Scientist: The target is a Cro/CI family transcriptional regulator from Phenylobacterium sp., possibly just one domain: MQRSMLLSLPKETSVNIDTAIQAVGGKAALARKLGVTHQAVCLWSSQGYAPPQRAIQIAELSGVPGIALVSPTFRQMVHALMGD

The starting binder is an antibody Fv: VH: EVQLQQSGPELVQPGASVKISCKTSGYDITDHNMHWVKQSHGKSLEWIGGIDPYEGDTSYKQSFKDKATLTVDKSSSTAYMELNSLTSEDSAVYYCATIALKYWGQGTLVTVSA VL: DILLTQSPAILSVSPGERVSFSCRASQSIYKVLHWFQQRINGSPRLLIEYATKSVSGIPSRFSGSGSGTDFTLTINSVESEDIADYYCQQGLLLPWTFGSGTKLEIK

Folding the sequences together gives this model.
């Protein structure tokens, strides 16, 4: 049973969408790799998270865990669905 | 072929400023952040800062925040770093690097004479 | 700031030997660790990105492993052209930081 380990996932972290953006080479670089506009990446940076589908892609590109790249609301939903 | 060509060596006096250029070719300069790295003689590498050339946004290591200024001229595909108020501790080789540090300039030696 | 500790400071080996370079991070950086080679009078050259990913144009004798805090660069059969300094770099959090390097010498 790994329920306690799932509940121990960091609730606050300095790692976020901007961390991943820097890791891949910048906002323009990420936009190119994802096939989205620069403005879309700017929006994610300013709001502090990406859509869940994009968070998965960004995690693979950047090495940053996807759970750190999604909205707080979505993160809470994931934790609730996993029986945390 | 991606190339970063830096300006030549600088011999300057204490208190002066120097502006190092990094001319890019083989890619669109706006596609990737540009970073600057210091290497003192025989020592490790130290990240100075980076610039998003699309928007001009910069990030600096705290120790360089009042020392270095990063800019980009998109029309000439050239990035710049200005170092101010030079002291002997600023004598080093300075590199520009881009595309997640995959491509590096040849380095610019800055020597601050006593 | 994330501290990267490289060991040993100097590796001295014979041609054809297998060598490993160690890099330890002061906190987890997941896989956001890159390895560089710097020959005398040369610019840094990216060898391995994201701990394990091969970079185009780099000889296959170079490989990387690890995640979290402990990382290894391996050369499976050292050649004379591999005489250089080797650095690890974390690309996770600003300021990006480099290890102090390991010098590879060939006997």
């Amino acid at each position: 049973m790994q329920r306690s380990m799932l509940l121990s996932l960091p609730k606050e972290t300095s790692v976020n969408i901007d961390t991943a953006i820097q890791a891949v080479g910048g906002k323009a670089a990420l936009a190119r790799k994802l096939g989205v506009t620069h403005q879309a990446v700017c929006l994610w940076s300013s709001q502090g998270y990406a859509p869940p589908q994009r968070a998965i892609q960004i995690a693979e590109l950047s090495g940053v865990p996807g759970i750190a790249l999604v909205s707080p609301t979505f993160r809470q939903m994931v934790h609730a669905l996993m029986g945390d | 072929e991606v190339q970063l060509q830096q300006s030549g060596p600088e011999l300057v006096q204490p208190g002066a400023s120097v502006k190092i250029s990094c001319k890019t070719s083989g890619y669109d300069i706006t596609d990737h952040n540009m970073h600057w790295v210091k290497q003192s003689h025989g020592k490790s590498l130290e990240w100075i800062g980076g610039i998003d050339p699309y928007e001009g946004d910069t990030s600096y290591k705290q120790s360089f925040k009042d020392k270095a200024t990063l800019t980009v001229d998109k029309s000439s595909s050239t990035a710049y770093m200005e170092l101010n108020s030079l002291t002997s501790e600023d004598s080093a080789v300075y590199y520009c690097a881009t595309i997640a540090l995959k491509y590096w300039g040849q380095g610019t030696l800055v020597t601050v004479s006593a | 700031d994330i501290l990267l500790t490289q060991s040993p400071a100097i590796l001295s080996v014979s041609p054809g030997e297998r060598v490993s370079f160690s890099c330890r991070a002061s906190q987890s950086i997941y896989k956001v660790l890159h390895w560089f080679q710097q020959r005398i009078n040369g610019s840094p050259r990216l060898l391995i990105e994201y701990a394990t990913k091969s970079v185009s144009g780099i000889p296959s004798r170079f490989s990387g492993s690890g995640s979290g805090t402990d990382f290894t660069l391996t050369i499976n059969s050292v050649e004379s052209e591999d005489i250089a300094d080797y650095y690890c770099q974390q690309g996770l959090l600003l300021p990006w930081t480099f290890g102090s390097g390991t010098k590879l010498e060939i006997k």

How does it sit?

Colleague: Every structure here is computed, and every verdict on binding comes from a prediction about the interface, not a measurement. H: and L: mark the heavy and light chains, each numbered sequentially; unprefixed residues are the target's. CDR-H1 lies against Q22, G25, A29 and R32, while CDR-H2 meets K27 and H38. CDR-L1 covers G63 and P65 in a target loop, CDR-L2 reaches A23 and S62, and CDR-L3 rests on helical T19 and Q22.

Scientist: The first round is H:H32D. That histidine lies against A29 and hydrogen-bonds to R32. What happens?

Colleague: The design ranks far higher and becomes the current lead. The aspartate forms a salt bridge with R32, and pairing opposite charges plausibly helps. L:K31 also settles against G63, while L:W96 leaves Q22.

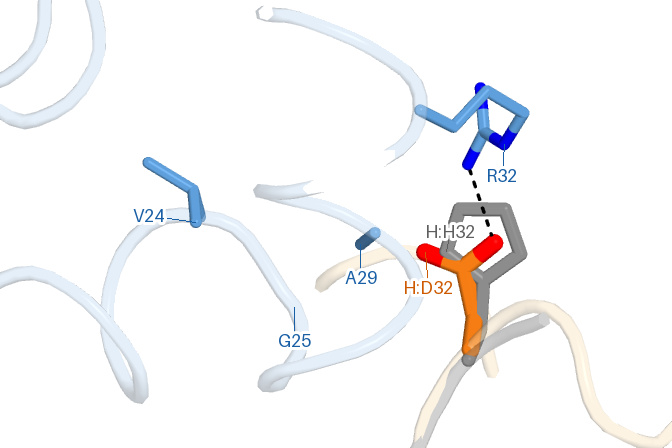
H:H32D near V24, G25, A29 and R32, with the old side chain gray, the new one orange and target residues blue. Here and below, any dashes link polar atoms that lie close in one sampled model; the text follows the consensus of the predictions, so the two can differ.

Scientist: Next come H:Y54L, L:Y50H and L:L94Y together. H:Y54 rests on H38, L:Y50 on S62 with a hydrogen bond to A23's backbone, and L:L94 on Q22.

Colleague: This is a much poorer predicted binder. The replacements still touch H38, S62 and Q22, but L:H50 bonds to the backbone of L61 and S62 instead of A23. That shift might matter, though no edit can be blamed individually.

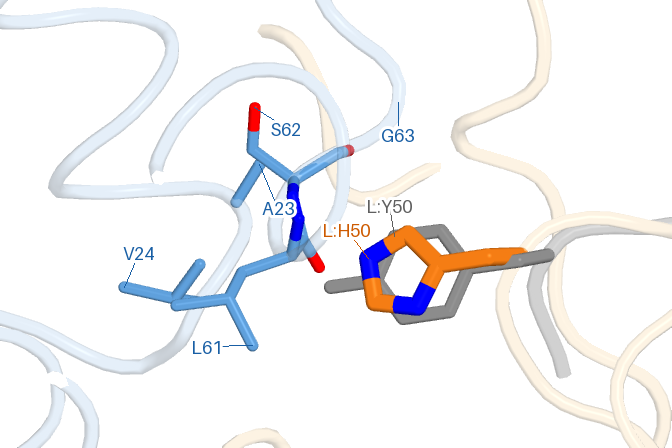
L:Y50H with A23, L61 and S62.

Scientist: What about L:S28A? The serine touches E12 and makes a backbone hydrogen bond with T13.

Colleague: It is predicted to be neutral, so the lead stands. Alanine keeps no steady contact, suggesting that those interactions contribute little.

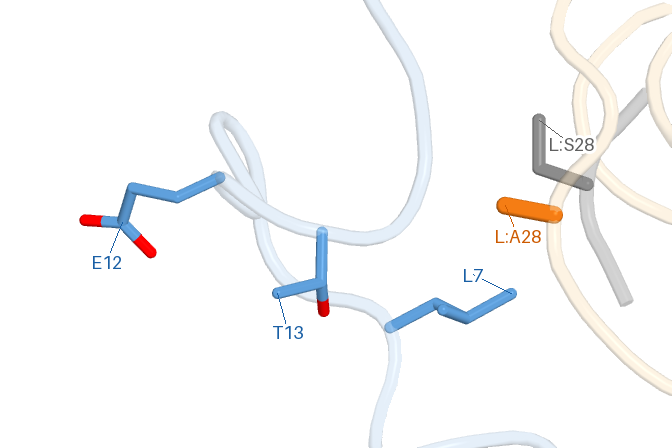
L:S28A near L7, E12 and T13.

Scientist: And H:I99G, in CDR-H3, where the isoleucine has no lasting contact with the target?

Colleague: The model finds it more likely to bind, and it becomes the current lead. Glycine only grazes G25, but L:K53 gains a salt bridge and backbone hydrogen bond with E60, and L:W96 returns to Q22. Removing the branched side chain may let the Fv seat better.

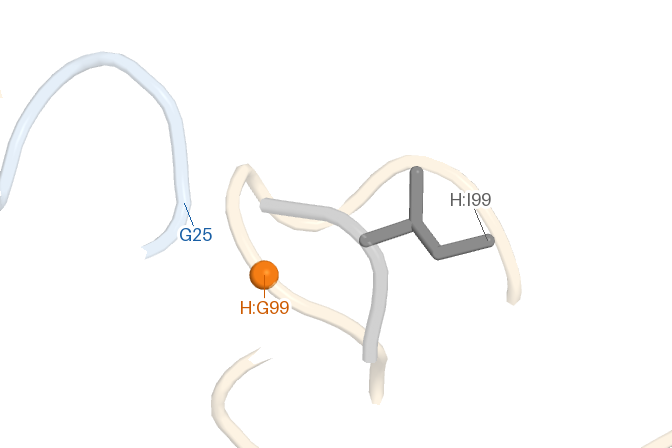
H:I99G beside G25.

Scientist: H:Y54W enlarges the ring that lies against H38. How does it fare?

Colleague: It ranks about level and is not kept. Tryptophan still meets H38, while neighboring H:E55 loses K27 and H38. The larger ring seems to offer no net advantage.

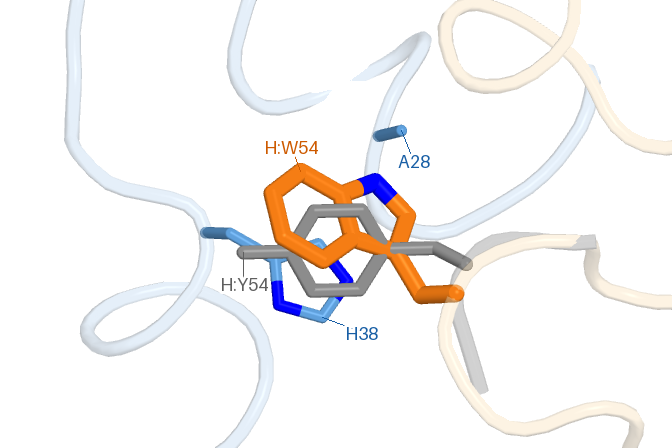
H:Y54W with A28 and H38.

Scientist: Then H:E55R reverses the charge of a residue that salt-bridges K27 and touches H38.

Colleague: Again the prediction hardly moves, and glutamate stays. Arginine finds no steady partner, while L:Y30 picks up P10. The K27 bridge looks dispensable, perhaps because exposed charges are nearly as well served by water.

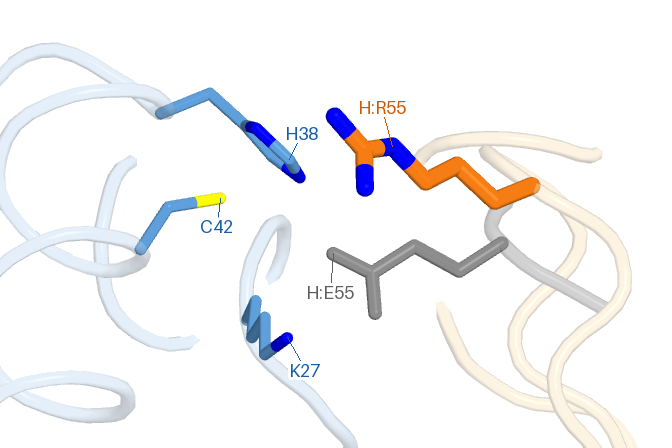
H:E55R near K27, H38 and C42.

Scientist: Now H:S59G, H:G99D and L:L94V. The serine brushes Q22, the glycine brushes G25, and the leucine sits against Q22.

Colleague: Together they are predicted to destabilize the complex considerably. H:G59 loses contact and L:V94 keeps Q22. H:D99 forms salt bridges with R32 and K33, but H:N33 loses its backbone hydrogen bond to G25. The new bridges may come at the cost of fit, though the edits can't be separated.

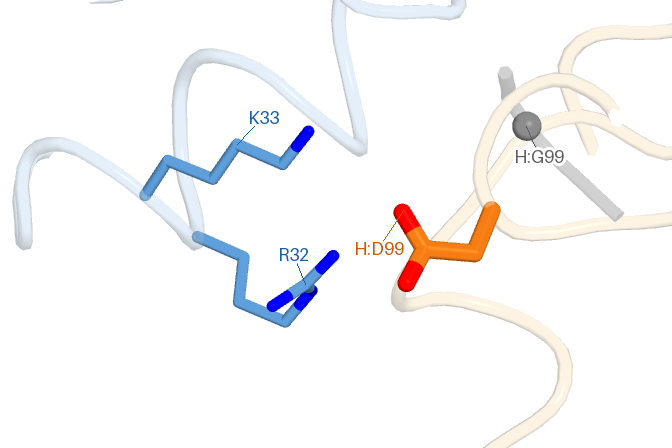
H:G99D near R32 and K33, with the old binder laid onto the new pose.

Scientist: What does L:Y30V do? That tyrosine lies across V15 and P65.

Colleague: It ranks far lower. Valine retains P65 but loses V15. It is probably too short to span a hydrophobic patch that the broad ring covers.

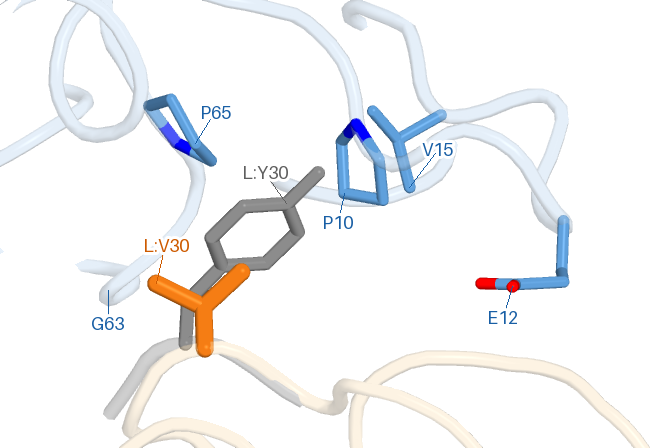
L:Y30V with P10, V15 and P65.

Scientist: The next round combines H:Y54K, L:K31R and L:L94F. Beforehand, the tyrosine contacts H38, the lysine skims G63, and the leucine contacts Q22.

Colleague: That gives a better predicted binder, and all three edits enter the current lead. H:K54 keeps H38, and L:F94 keeps Q22, although L:W96 loses it. L:R31 lies against G63 and makes a backbone-to-backbone hydrogen bond with it. Closer pairing with that loop could explain the gain, but the credit belongs to the set.

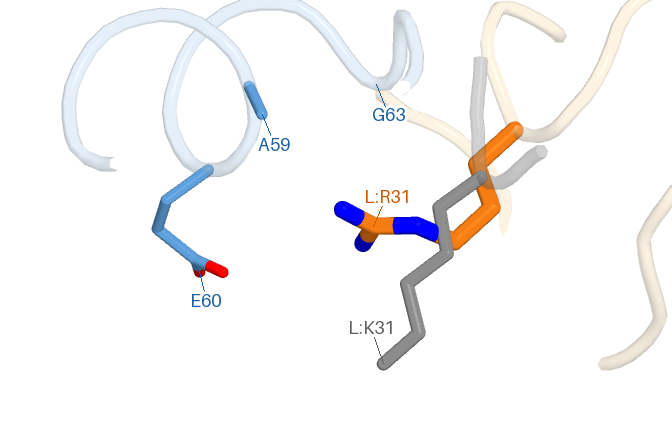
L:K31R near A59, E60 and G63.

Scientist: How about H:D31E, L:Y50V and L:L93S? H:D31 has a backbone hydrogen bond with R32, L:Y50 holds A23 and S62, and L:L93 lightly touches S14 and T19.

Colleague: The combination is predicted to be neutral and is set aside. L:V50 keeps S62 but loses the A23 bond, and L:S93 loses contact. H:E31 adds a backbone bond with A29, and L:R31 bridges to E60. Gains may offset losses; either way, the A23 bond appears not to be essential.

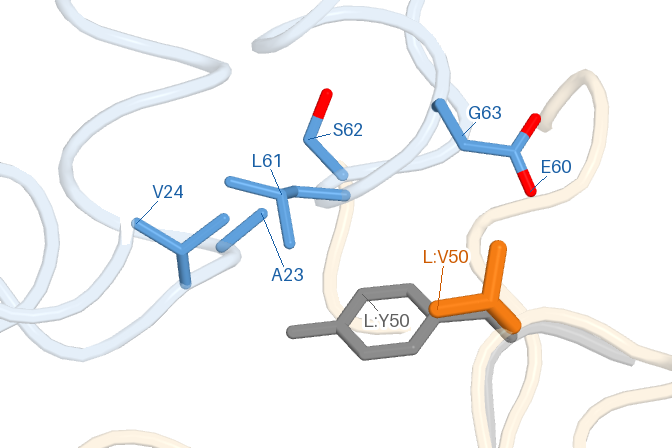
L:Y50V with A23, E60 and S62.

Scientist: And H:G99E alone? The glycine now just grazes Q22 and G25.

Colleague: It is predicted to be strongly deleterious. Glutamate finds no steady partner. Since isoleucine and the aspartate combination also trail glycine, I infer that space is tight here, and an unpaired charge may add a penalty.

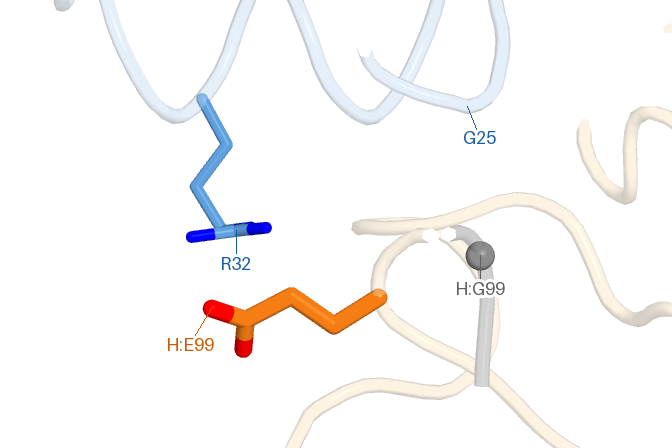
H:G99E near G25 and R32.

Scientist: Next are H:D32Y, L:G91A and L:F94L. The aspartate now only skims G25, A28, A29 and R32, the glycine skims A23, and the phenylalanine rests on Q22.

Colleague: The design is about as likely to bind, by the model, so the lead is unchanged. H:Y32 nestles against G25 and A29, while the light-chain replacements keep similar contacts. H:D31 bridges to R32 and H:D57 to K27, but L:K53 loses E60 and L:Y30 loses V15. Apparently H:32 needn't be acidic, at least with these accompanying edits.

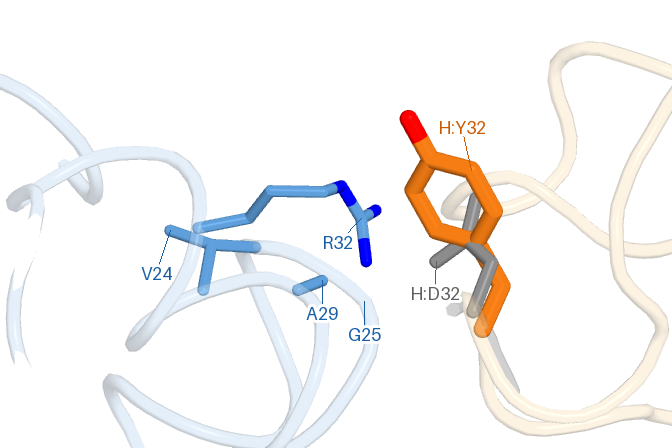
H:D32Y with G25, A29 and R32.

Scientist: What if H:D32H alone replaces that lightly touching aspartate with the original histidine?

Colleague: It ranks much lower. The pose shifts, histidine makes no steady contact, and H:D31 loses its backbone bond with R32. This position may help seat CDR-H1, though the contacts don't explain why tyrosine is tolerated and histidine isn't.

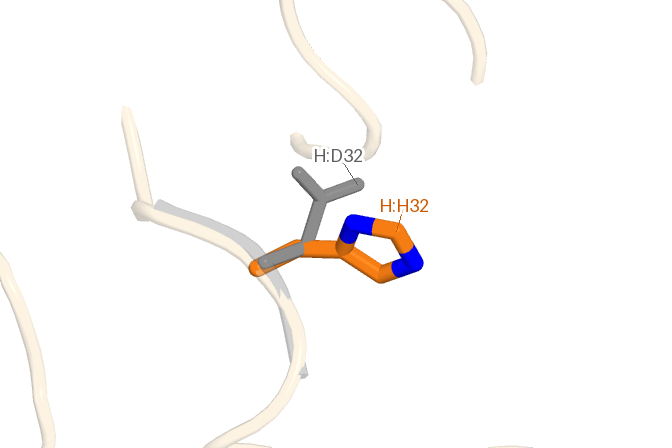
H:D32H, with the old binder laid onto the new pose and no target residue close enough to draw.

Scientist: Consider L:Y30Q, L:Y50T and L:L93I. L:Y30 covers P10, V15 and P65, L:Y50 engages A23 and S62, and L:L93 brushes S14 and T19.

Colleague: Binding becomes far less likely, by the model. L:Q30 retains only P65, L:T50 merely skims L61, S62 and G63, and L:I93 remains peripheral. Uncovering the hydrophobic patch is a reasonable suspect, given L:Y30V, but it isn't isolated here.

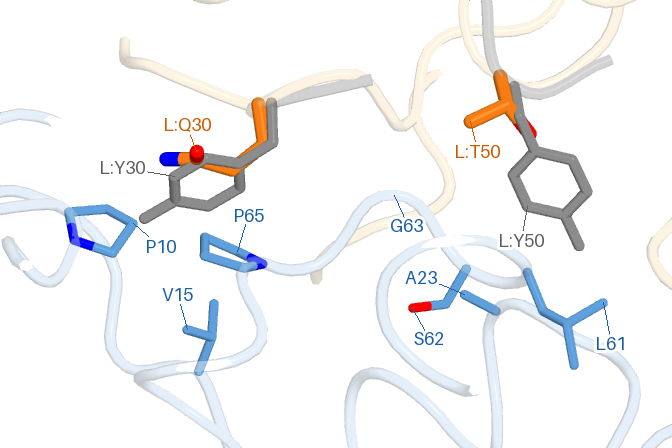
L:Y30Q and L:Y50T with P10, V15, A23, S62 and P65.

Scientist: And L:Y30I, L:V32Y and L:F94S? The tyrosine covers that same patch, the valine sits on G63, and the phenylalanine on Q22.

Colleague: The result is a far poorer predicted binder. Its pose is too uncertain for me to describe contacts. Losing the rings or crowding G63 could be responsible, but that is conjecture.

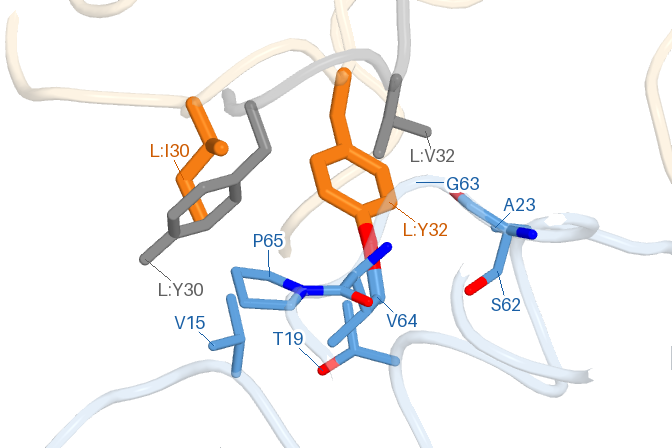
L:V32Y and L:Y30I near V15, G63 and P65.

Scientist: What about H:N33F? The asparagine lies against G25, and their backbones share a hydrogen bond.

Colleague: It is predicted to destabilize the complex substantially. Phenylalanine keeps that bond and also touches G26, while H:D31 loses its bond with R32. The ring may be too bulky for this glycine turn, nudging CDR-H1 out of place.

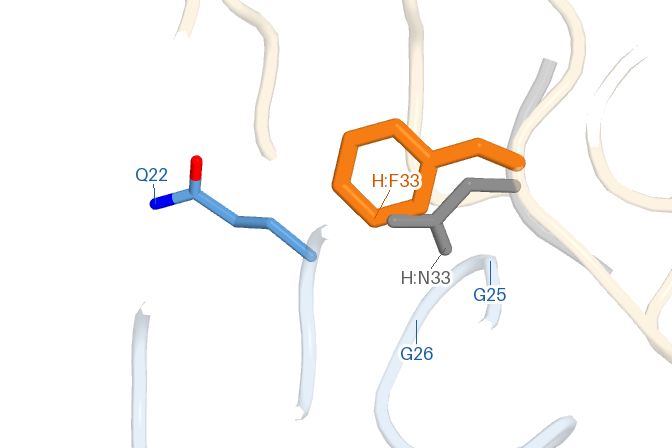
H:N33F with Q22, G25 and G26.

Scientist: Which design comes out best overall?

Colleague: The one carrying H:H32D, H:Y54K, H:I99G, L:K31R and L:L94F. It ranks far higher than the start, with a confidently predicted interface: VH: EVQLQQSGPELVQPGASVKISCKTSGYDITDDNMHWVKQSHGKSLEWIGGIDPKEGDTSYKQSFKDKATLTVDKSSSTAYMELNSLTSEDSAVYYCATGALKYWGQGTLVTVSA VL: DILLTQSPAILSVSPGERVSFSCRASQSIYRVLHWFQQRINGSPRLLIEYATKSVSGIPSRFSGSGSGTDFTLTINSVESEDIADYYCQQGLLFPWTFGSGTKLEIK

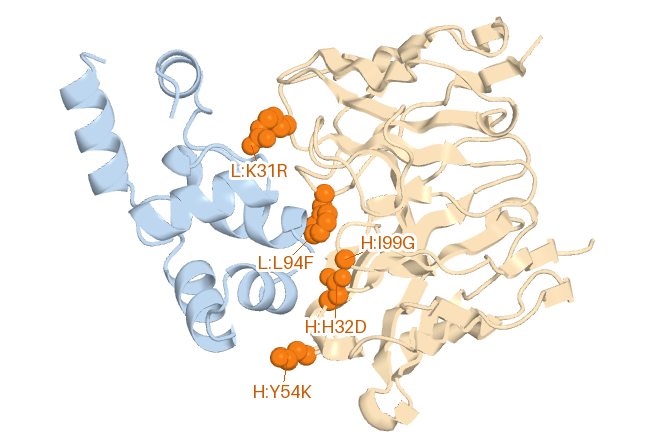
The whole final complex, with the target pale blue, the binder pale orange and side chains that differ from the start as orange spheres.

Scientist: So what does this target want from a binder?

Colleague: The predictions favor a broad aromatic at L:30 over P10, V15 and P65. Around G25, they favor glycine at H:99 and a compact asparagine at H:33, whose backbone pairs with the target's. Near R32, aspartate at H:32 does well, and tyrosine is tolerated in combination.

The best design also has L:R31 and L:V32 against G63, L:Y50 against S62, L:K53 paired with E60, and hydrophobic L:L92 and L:F94 against T19 and Q22, although none is tested alone. H:54, H:55 and L:28 look more forgiving.

The predictions argue against shrinking L:30, histidine at H:32, a bulky ring at H:33, and large or acidic side chains at H:99. An added salt bridge or contact is no guarantee of a better prediction if the neighboring loops lose their fit.